Substitutions in an antibody Fv against an Arm DNA-binding domain

The target was an Arm DNA-binding domain-containing protein from Alteromonadales: MSLSDNKLRNIKAPYTGKRELADRDGLTARITANAIITFNYRFRWQGKQQRIKIGRYPDIKLADARIKTGEYRQALLDGFDPLLN

The starting Fv, numbered sequentially along its heavy (HC) and light (LC) chains, was: VH: DVQLQESGPSLVKPSQTLSLTCSVTGDSRTFEYWSWIRKFPGNRLEYMGYVYDEEPFYYNPSLKSRISITRDTSKNQYYLDLNSVTTEDTATYYCANYDIDYWGQGTLVTVSA VL: DIVLTQSPATLSVTPGNSVSLSCRASQSVGKDLHWYQQKSHESPRLLIKYAKLRTSGIPSRFSGSGSGTDFTLSINSVETEDFGMYFCQQDFNDPVTFGGGTKLEIK

Predicted structure:
Amino acid sequence: MSLSDNKLRNIKAPYTGKRELADRDGLTARITANAIITFNYRFRWQGKQQRIKIGRYPDIKLADARIKTGEYRQALLDGFDPLLN
Amino acid sequence: DVQLQESGPSLVKPSQTLSLTCSVTGDSRTFEYWSWIRKFPGNRLEYMGYVYDEEPFYYNPSLKSRISITRDTSKNQYYLDLNSVTTEDTATYYCANYDIDYWGQGTLVTVSA
Amino acid sequence: DIVLTQSPATLSVTPGNSVSLSCRASQSVGKDLHWYQQKSHESPRLLIKYAKLRTSGIPSRFSGSGSGTDFTLSINSVETEDFGMYFCQQDFNDPVTFGGGTKLEIK
Repeated sequence: MSLSDNKLRNIKAPYTGKRELADRDGLTARITANAIITFNYRFRWQGKQQRIKIGRYPDIKLADARIKTGEYRQALLDGFDPLLN
Repeated sequence: DVQLQESGPSLVKPSQTLSLTCSVTGDSRTFEYWSWIRKFPGNRLEYMGYVYDEEPFYYNPSLKSRISITRDTSKNQYYLDLNSVTTEDTATYYCANYDIDYWGQGTLVTVSA
Repeated sequence: DIVLTQSPATLSVTPGNSVSLSCRASQSVGKDLHWYQQKSHESPRLLIKYAKLRTSGIPSRFSGSGSGTDFTLSINSVETEDFGMYFCQQDFNDPVTFGGGTKLEIK
């Protein structure tokens, strides 16, 4: 299930929902009890799950997070470790 | 890889504040949340809370206002303060990352008169 | 809080035999259920992430199954180094919670 700006905008403290919501292509949003929303890119590298912080909503908006995810995903497809960027 | 190491006193008297430090070394660029977890005698594990970037933090409601978790990013350290301890706070204390796949070695803290 | 109930509390097994450890959640956690091993005088070690994914370095005799509320950790042909405590853990909702553990011991 994809994220939306409306869904993110309506998340308020105290937050009691899922700690992590998935978007697409490995983009996720981690949500704290204080309603802090942080975008991350999740991927596998050499058999290990990895995670790169993209940024905090709303400083980084969903559209921008998706663009950054695409960049990391392309680096991974090109054979580069996105963590060493 | 990341390495975590707890430090602090091993013995604390009732009613005092238990204060612990977690030192983080290695590549911590992927870890923005830091956690404290404790293991009681009898093998019960309790998630205590986390801190994010020195600002907002989450505390397990079971610890109410007794707990404070803070971080000093300039030192790559984060801290646990637990106020007004009793013998029921005797436990092995661990620091861990948010996903709880990296753990410190643990430090036994005994609360006794 | 989401309560994780592990059973049995103690499981006695002769090395070479296979065992299954149960973890039941008080409400659905999807696949956000993880398994740890803790031996005496050691920190917990992550075995299985997201119900089924073995982490790096974990022998293939360990496997996880389940989703929602009912989860199983299976150990095929238990070895002597496998004895110790096993915990399930959920991070679906805050607070993160752990099961009460299953002690795996030599029969």

All structures and binding changes described here were predicted by computation, not observed in experiments.

The first candidate, HC Y33D/I100L, came out ahead of the starting design in the prediction and became the incumbent. HC Tyr33, in the first heavy-chain loop, had rested against target Arg30 and Thr32; aspartate instead formed salt bridges with target Arg30 and Arg51, while HC Asp99 lost its bridge to the latter. Position 100 made no steady contact in either form, so charge pairing at 33 was the likelier cause.

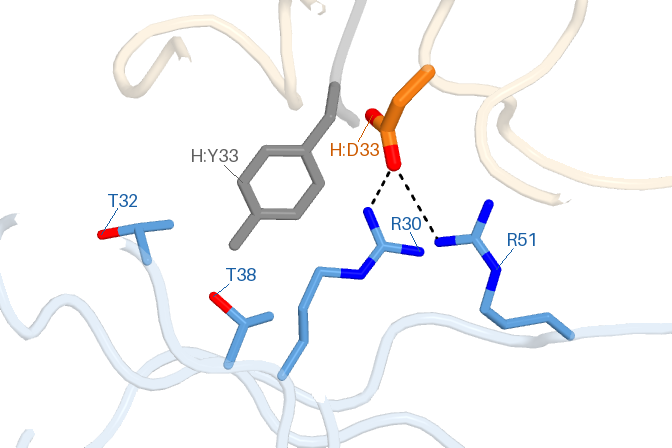
HC Y33D, with the old side chain gray, the new one orange, and target Arg30, Thr32, Thr38 and Arg51 blue. Throughout, dashed lines are the polar contacts of just the one model drawn; the text follows the consensus of the predictions, so the two can differ.

HC Y50V/Y52R was predicted to be very harmful. In the incumbent's second heavy-chain loop, Tyr52 lay against target Arg30 and Thr38, and Tyr50 grazed target Arg19 and Thr32. The candidate could not be placed reliably, perhaps because it removed aromatic surface and brought positive charge to a basic patch.

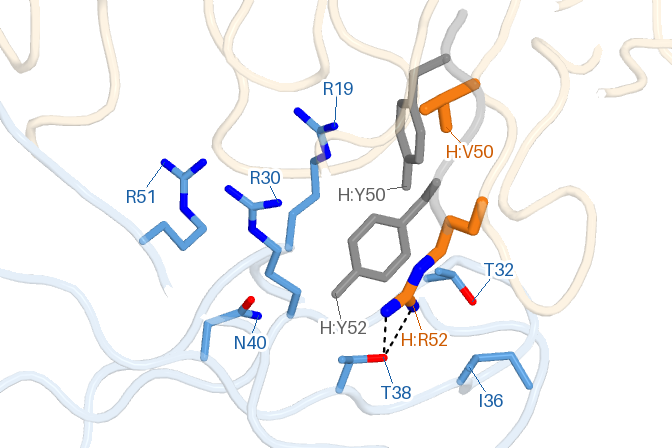
HC Y50V/Y52R with target residues including Arg19, Arg30, Thr32 and Thr38.

HC R29E/D99A with LC D91W scored far below the incumbent. HC Arg29 had paired with target Asp81, HC Asp99 with target Arg42, and LC Asp91 had leaned on target Arg19. No dependable complex emerged; charge reversal, charge loss or added bulk could each have been responsible.

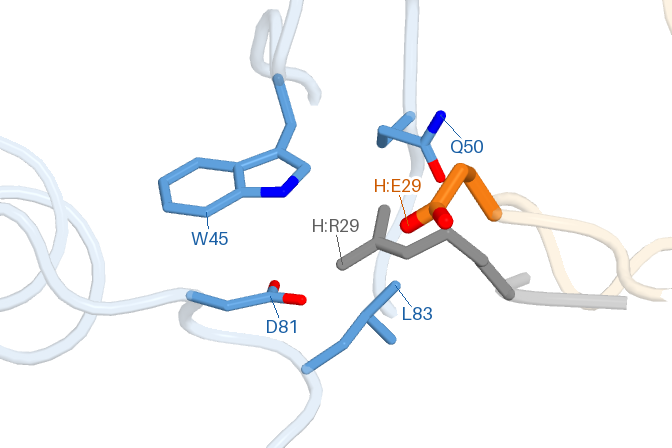
HC R29E overlaid on the earlier pose, with target Trp45, Gln50, Asp81 and Leu83.

LC F92Q was predicted to be harmless but no improvement, and was not kept. In the third light-chain loop, glutamine preserved both the packing against target Lys18 and the main-chain hydrogen bond with target Arg19, suggesting that the ring was dispensable.

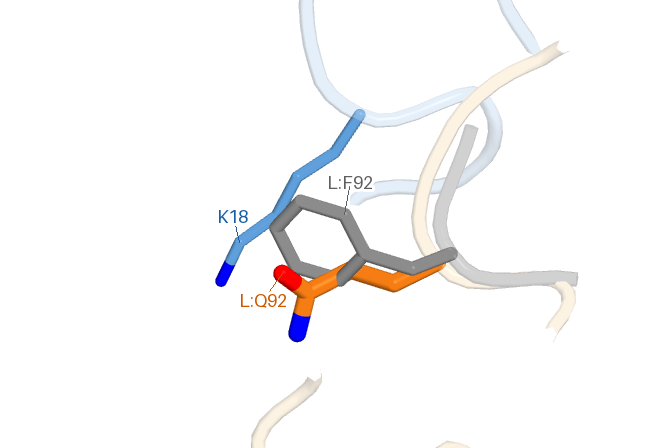
LC F92Q beside target Lys18.

For HC E32Y/D33S, the predicted effect was strongly negative. HC Glu32 had only brushed target Arg51, but HC Asp33 had bridged to target Arg30 and Arg51. The candidate's placement was uncertain, plausibly because this loop no longer offered those arginines a countercharge.

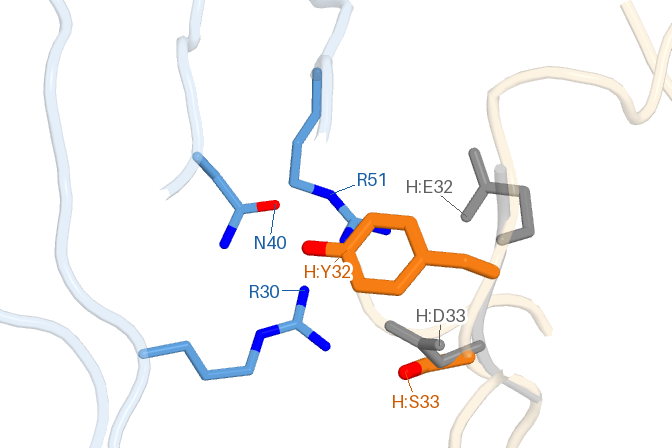
HC E32Y/D33S overlaid on the earlier pose, with target Arg30, Asn40 and Arg51.

With LC F92L/N93Y the modelled interface improved, and both substitutions were kept. Leucine retained the contacts of LC Phe92. LC Asn93 had merely skimmed a target loop, whereas the broader tyrosine settled against its Gly17 and Lys18. That packing probably helped, although HC Asp99 also switched from target Arg42 to Arg51.

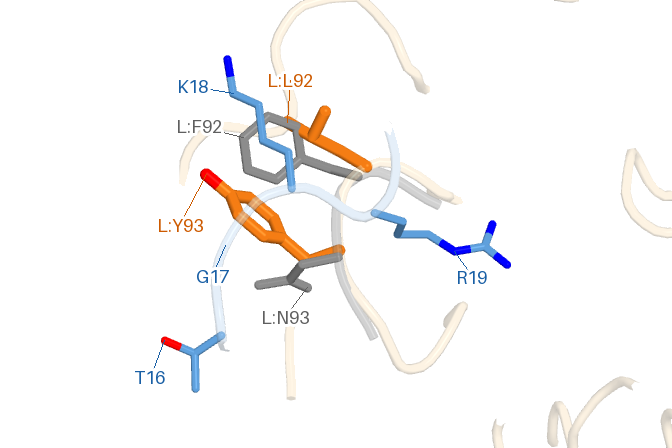
LC F92L/N93Y with target Thr16, Gly17, Lys18 and Arg19.

HC R29L/Y52D came out behind in the prediction. Leucine lost the contacts of HC Arg29 with target Gln50, Asp81 and Leu83. HC Asp52 gained salt bridges to target Lys53 and Arg56, but gave up the tyrosine's packing against target Arg30 and Thr38 and its hydrogen bond to Asn40. The new ion pairs apparently did not repay the combined losses.

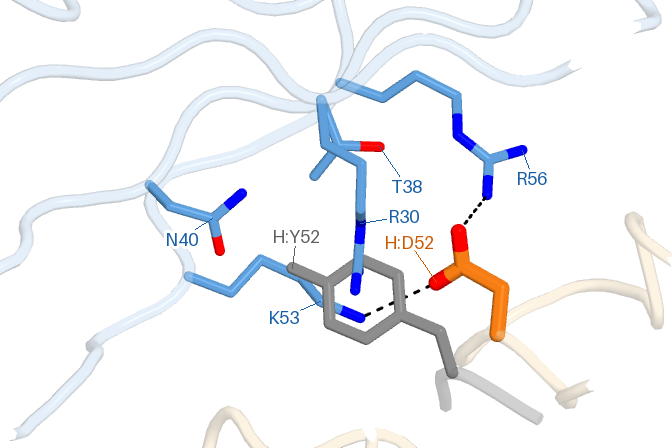
HC Y52D with target Arg30, Thr38, Asn40, Lys53 and Arg56.

LC Y93T/D94E scored far below the incumbent. LC Tyr93 had covered target Gly17 and Lys18, and LC Asp94 had formed a salt bridge with target Arg19. No trustworthy structure resulted, but threonine may have been too small for that packing, or glutamate too long for that pairing.

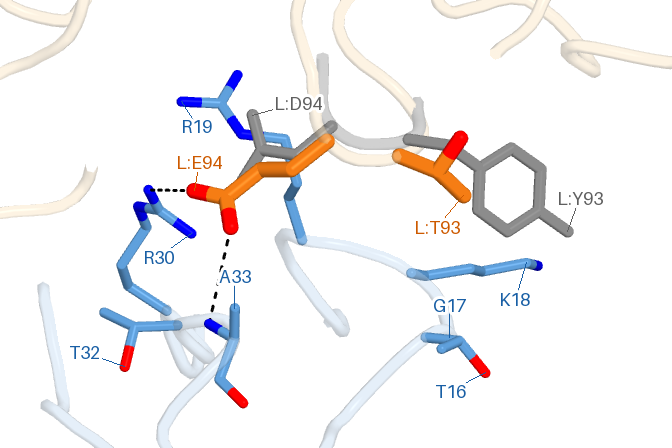
LC Y93T/D94E with target residues including Gly17, Lys18 and Arg19.

HC W34V with LC L53V/V96T was predicted to be harmful. LC Thr96 turned a glancing contact with target Arg19 into a hydrogen bond, the other two positions made no steady contact before or after, and HC Arg29 lost its packing against target Gln50. These contacts did not clearly explain the decline.

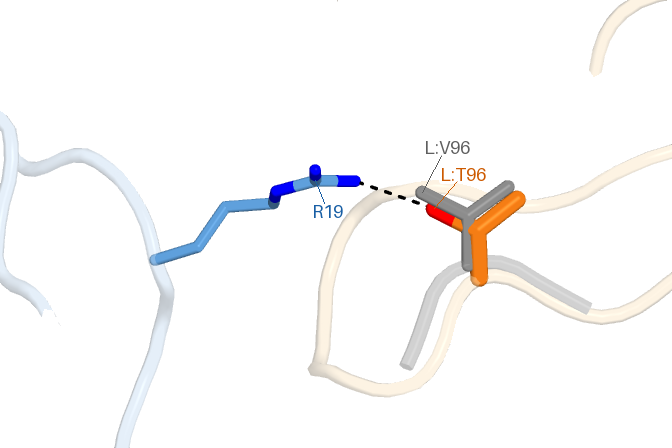
LC V96T beside target Arg19.

LC L53V alone scored level with the incumbent and was not adopted. Neither side chain, in the second light-chain loop, engaged the target steadily. The preceding decline therefore probably involved HC W34V, LC V96T or the combination.

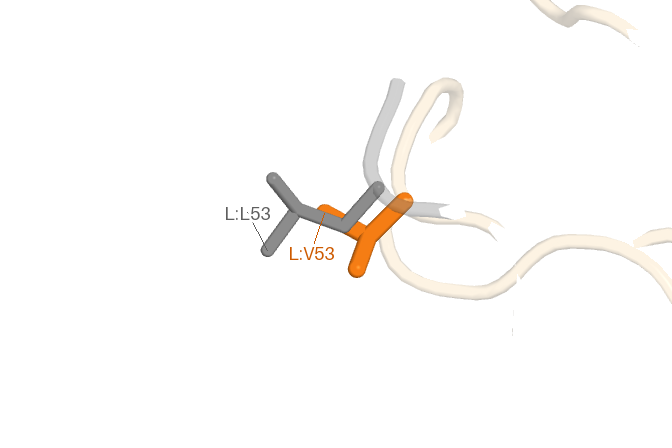
LC L53V, with no target residue near enough to draw.

HC W34V/P56I with LC L53V was predicted to be helpful, and all three entered the incumbent. HC Pro56 had touched target Thr32; isoleucine instead met target Ile36, a hydrophobic partner on a largely charged surface. HC Val34 made no steady contact and LC Val53 only grazed target Arg44. HC P56I was thus a plausible source of the gain, though never tested alone, and HC Asp99 also regained its bridge to target Arg42.

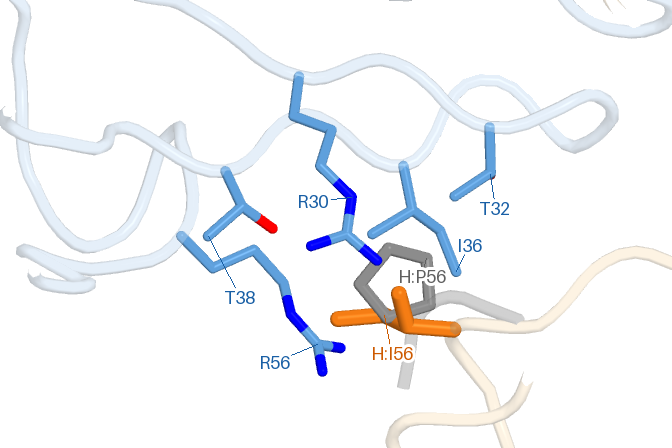
HC P56I with target residues including Thr32, Ile36 and Thr38.

The modelled interface deteriorated sharply with LC L92K. Phenylalanine, glutamine and leucine had all lain against target Lys18 from this position, but lysine left the complex without a reliable arrangement. Repulsion between like charges was the simplest reading.

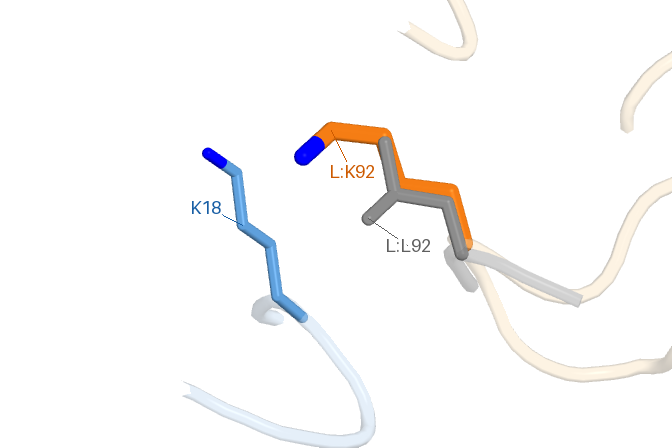
LC L92K overlaid on the earlier pose, beside target Lys18.

LC Y50Q/D94I came out far behind in the prediction. LC Ile94 nestled among target Tyr15, Arg19, Thr32 and Ala33 and gained a main-chain hydrogen bond with Gly17, but the salt bridge to Arg19 vanished. So did the hydrogen bond from LC Tyr50 to target Arg42. Wider packing seemed a poor exchange for these polar interactions.

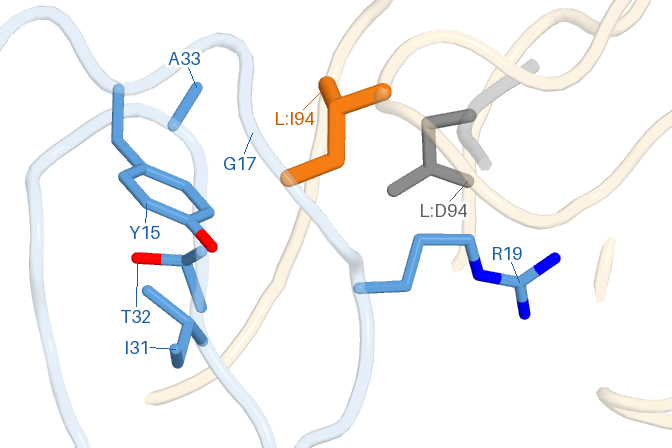
LC D94I with target residues including Tyr15, Gly17, Arg19, Thr32 and Ala33.

The predicted effect of HC E32D was positive, and it was carried forward. Glutamate had made only marginal contact with target Lys53, whereas aspartate formed a salt bridge with target Arg51. With charge unchanged, the shorter side chain presumably positioned its carboxylate better. LC Tyr50 and Ser56 also gained contacts along the target loop from Gly47 to Gln49.

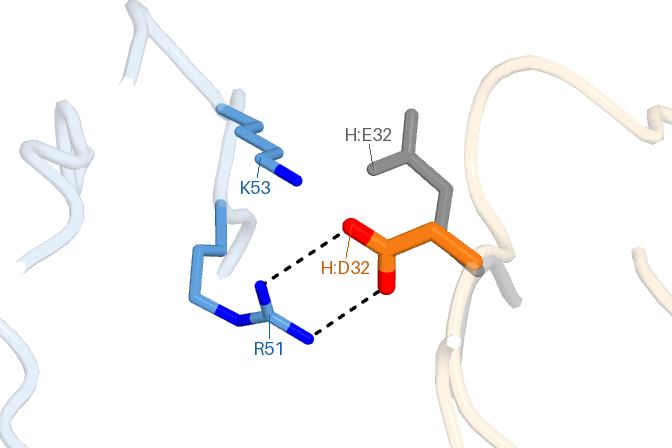
HC E32D with target Arg51 and Lys53.

HC D99Q with LC R54I was predicted to be severely harmful. HC Asp99, in the third heavy-chain loop, had bridged target Arg42 and Arg51; neutral glutamine scarcely reached Arg42. LC Ile54 lost a backbone hydrogen bond to target Arg44, and nearby contacts with target Gly47 and Gln49 also went. The missing charge probably mattered, though its share was not isolated.

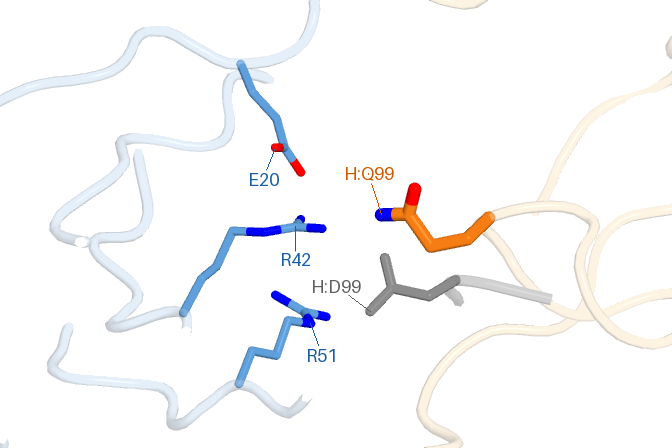
HC D99Q with target Glu20, Arg42 and Arg51.

HC E55G/D99E with LC Y93I scored below the incumbent. HC Glu99 kept the bridges to target Arg42 and Arg51, but HC Gly55 lost the one to target Arg56, and LC Ile93 only skimmed target Gly17 and Lys18, where tyrosine had packed. Those losses offered the readiest explanation.

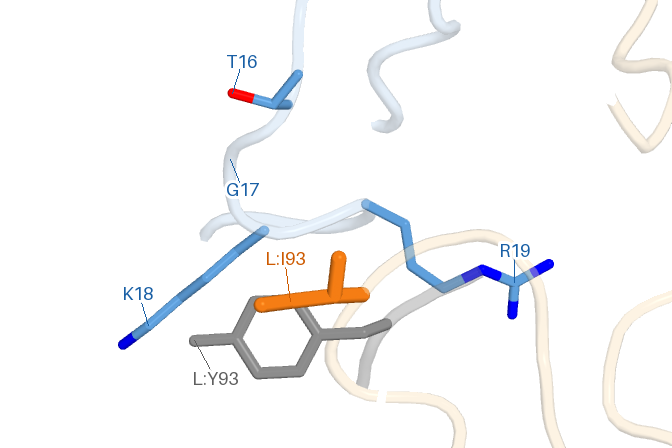
LC Y93I with target Thr16, Gly17, Lys18 and Arg19.

The best design carried HC E32D/Y33D/W34V/P56I/I100L and LC L53V/F92L/N93Y, and came out far ahead of the start in the prediction: VH: DVQLQESGPSLVKPSQTLSLTCSVTGDSRTFDDVSWIRKFPGNRLEYMGYVYDEEIFYYNPSLKSRISITRDTSKNQYYLDLNSVTTEDTATYYCANYDLDYWGQGTLVTVSA VL: DIVLTQSPATLSVTPGNSVSLSCRASQSVGKDLHWYQQKSHESPRLLIKYAKVRTSGIPSRFSGSGSGTDFTLSINSVETEDFGMYFCQQDLYDPVTFGGGTKLEIK

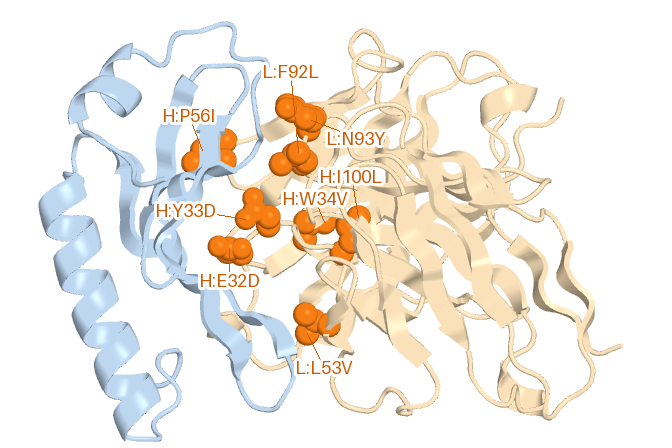
The final complex, with the target pale blue, the binder pale orange and the substituted side chains as orange spheres.

Against this basic surface, the predictions favored well-placed carboxylates: HC Asp32, Asp33 and Asp99 around target Arg30, Arg42 and Arg51, HC Glu55 at target Arg56, and LC Asp94 at target Arg19. Reach mattered too, with aspartate preferred to glutamate at HC 32. The favored packing came from tyrosines at HC 50, 52 and 98 and LC 50 and 93, isoleucine at HC 56 against target Ile36, and an uncharged residue at LC 92. Although most of these preferences rested on combined substitutions, the predictions argued against placing positive charge beside the target's lysines and arginines, neutralizing paired acids, or trading away interface tyrosines, even for new salt bridges.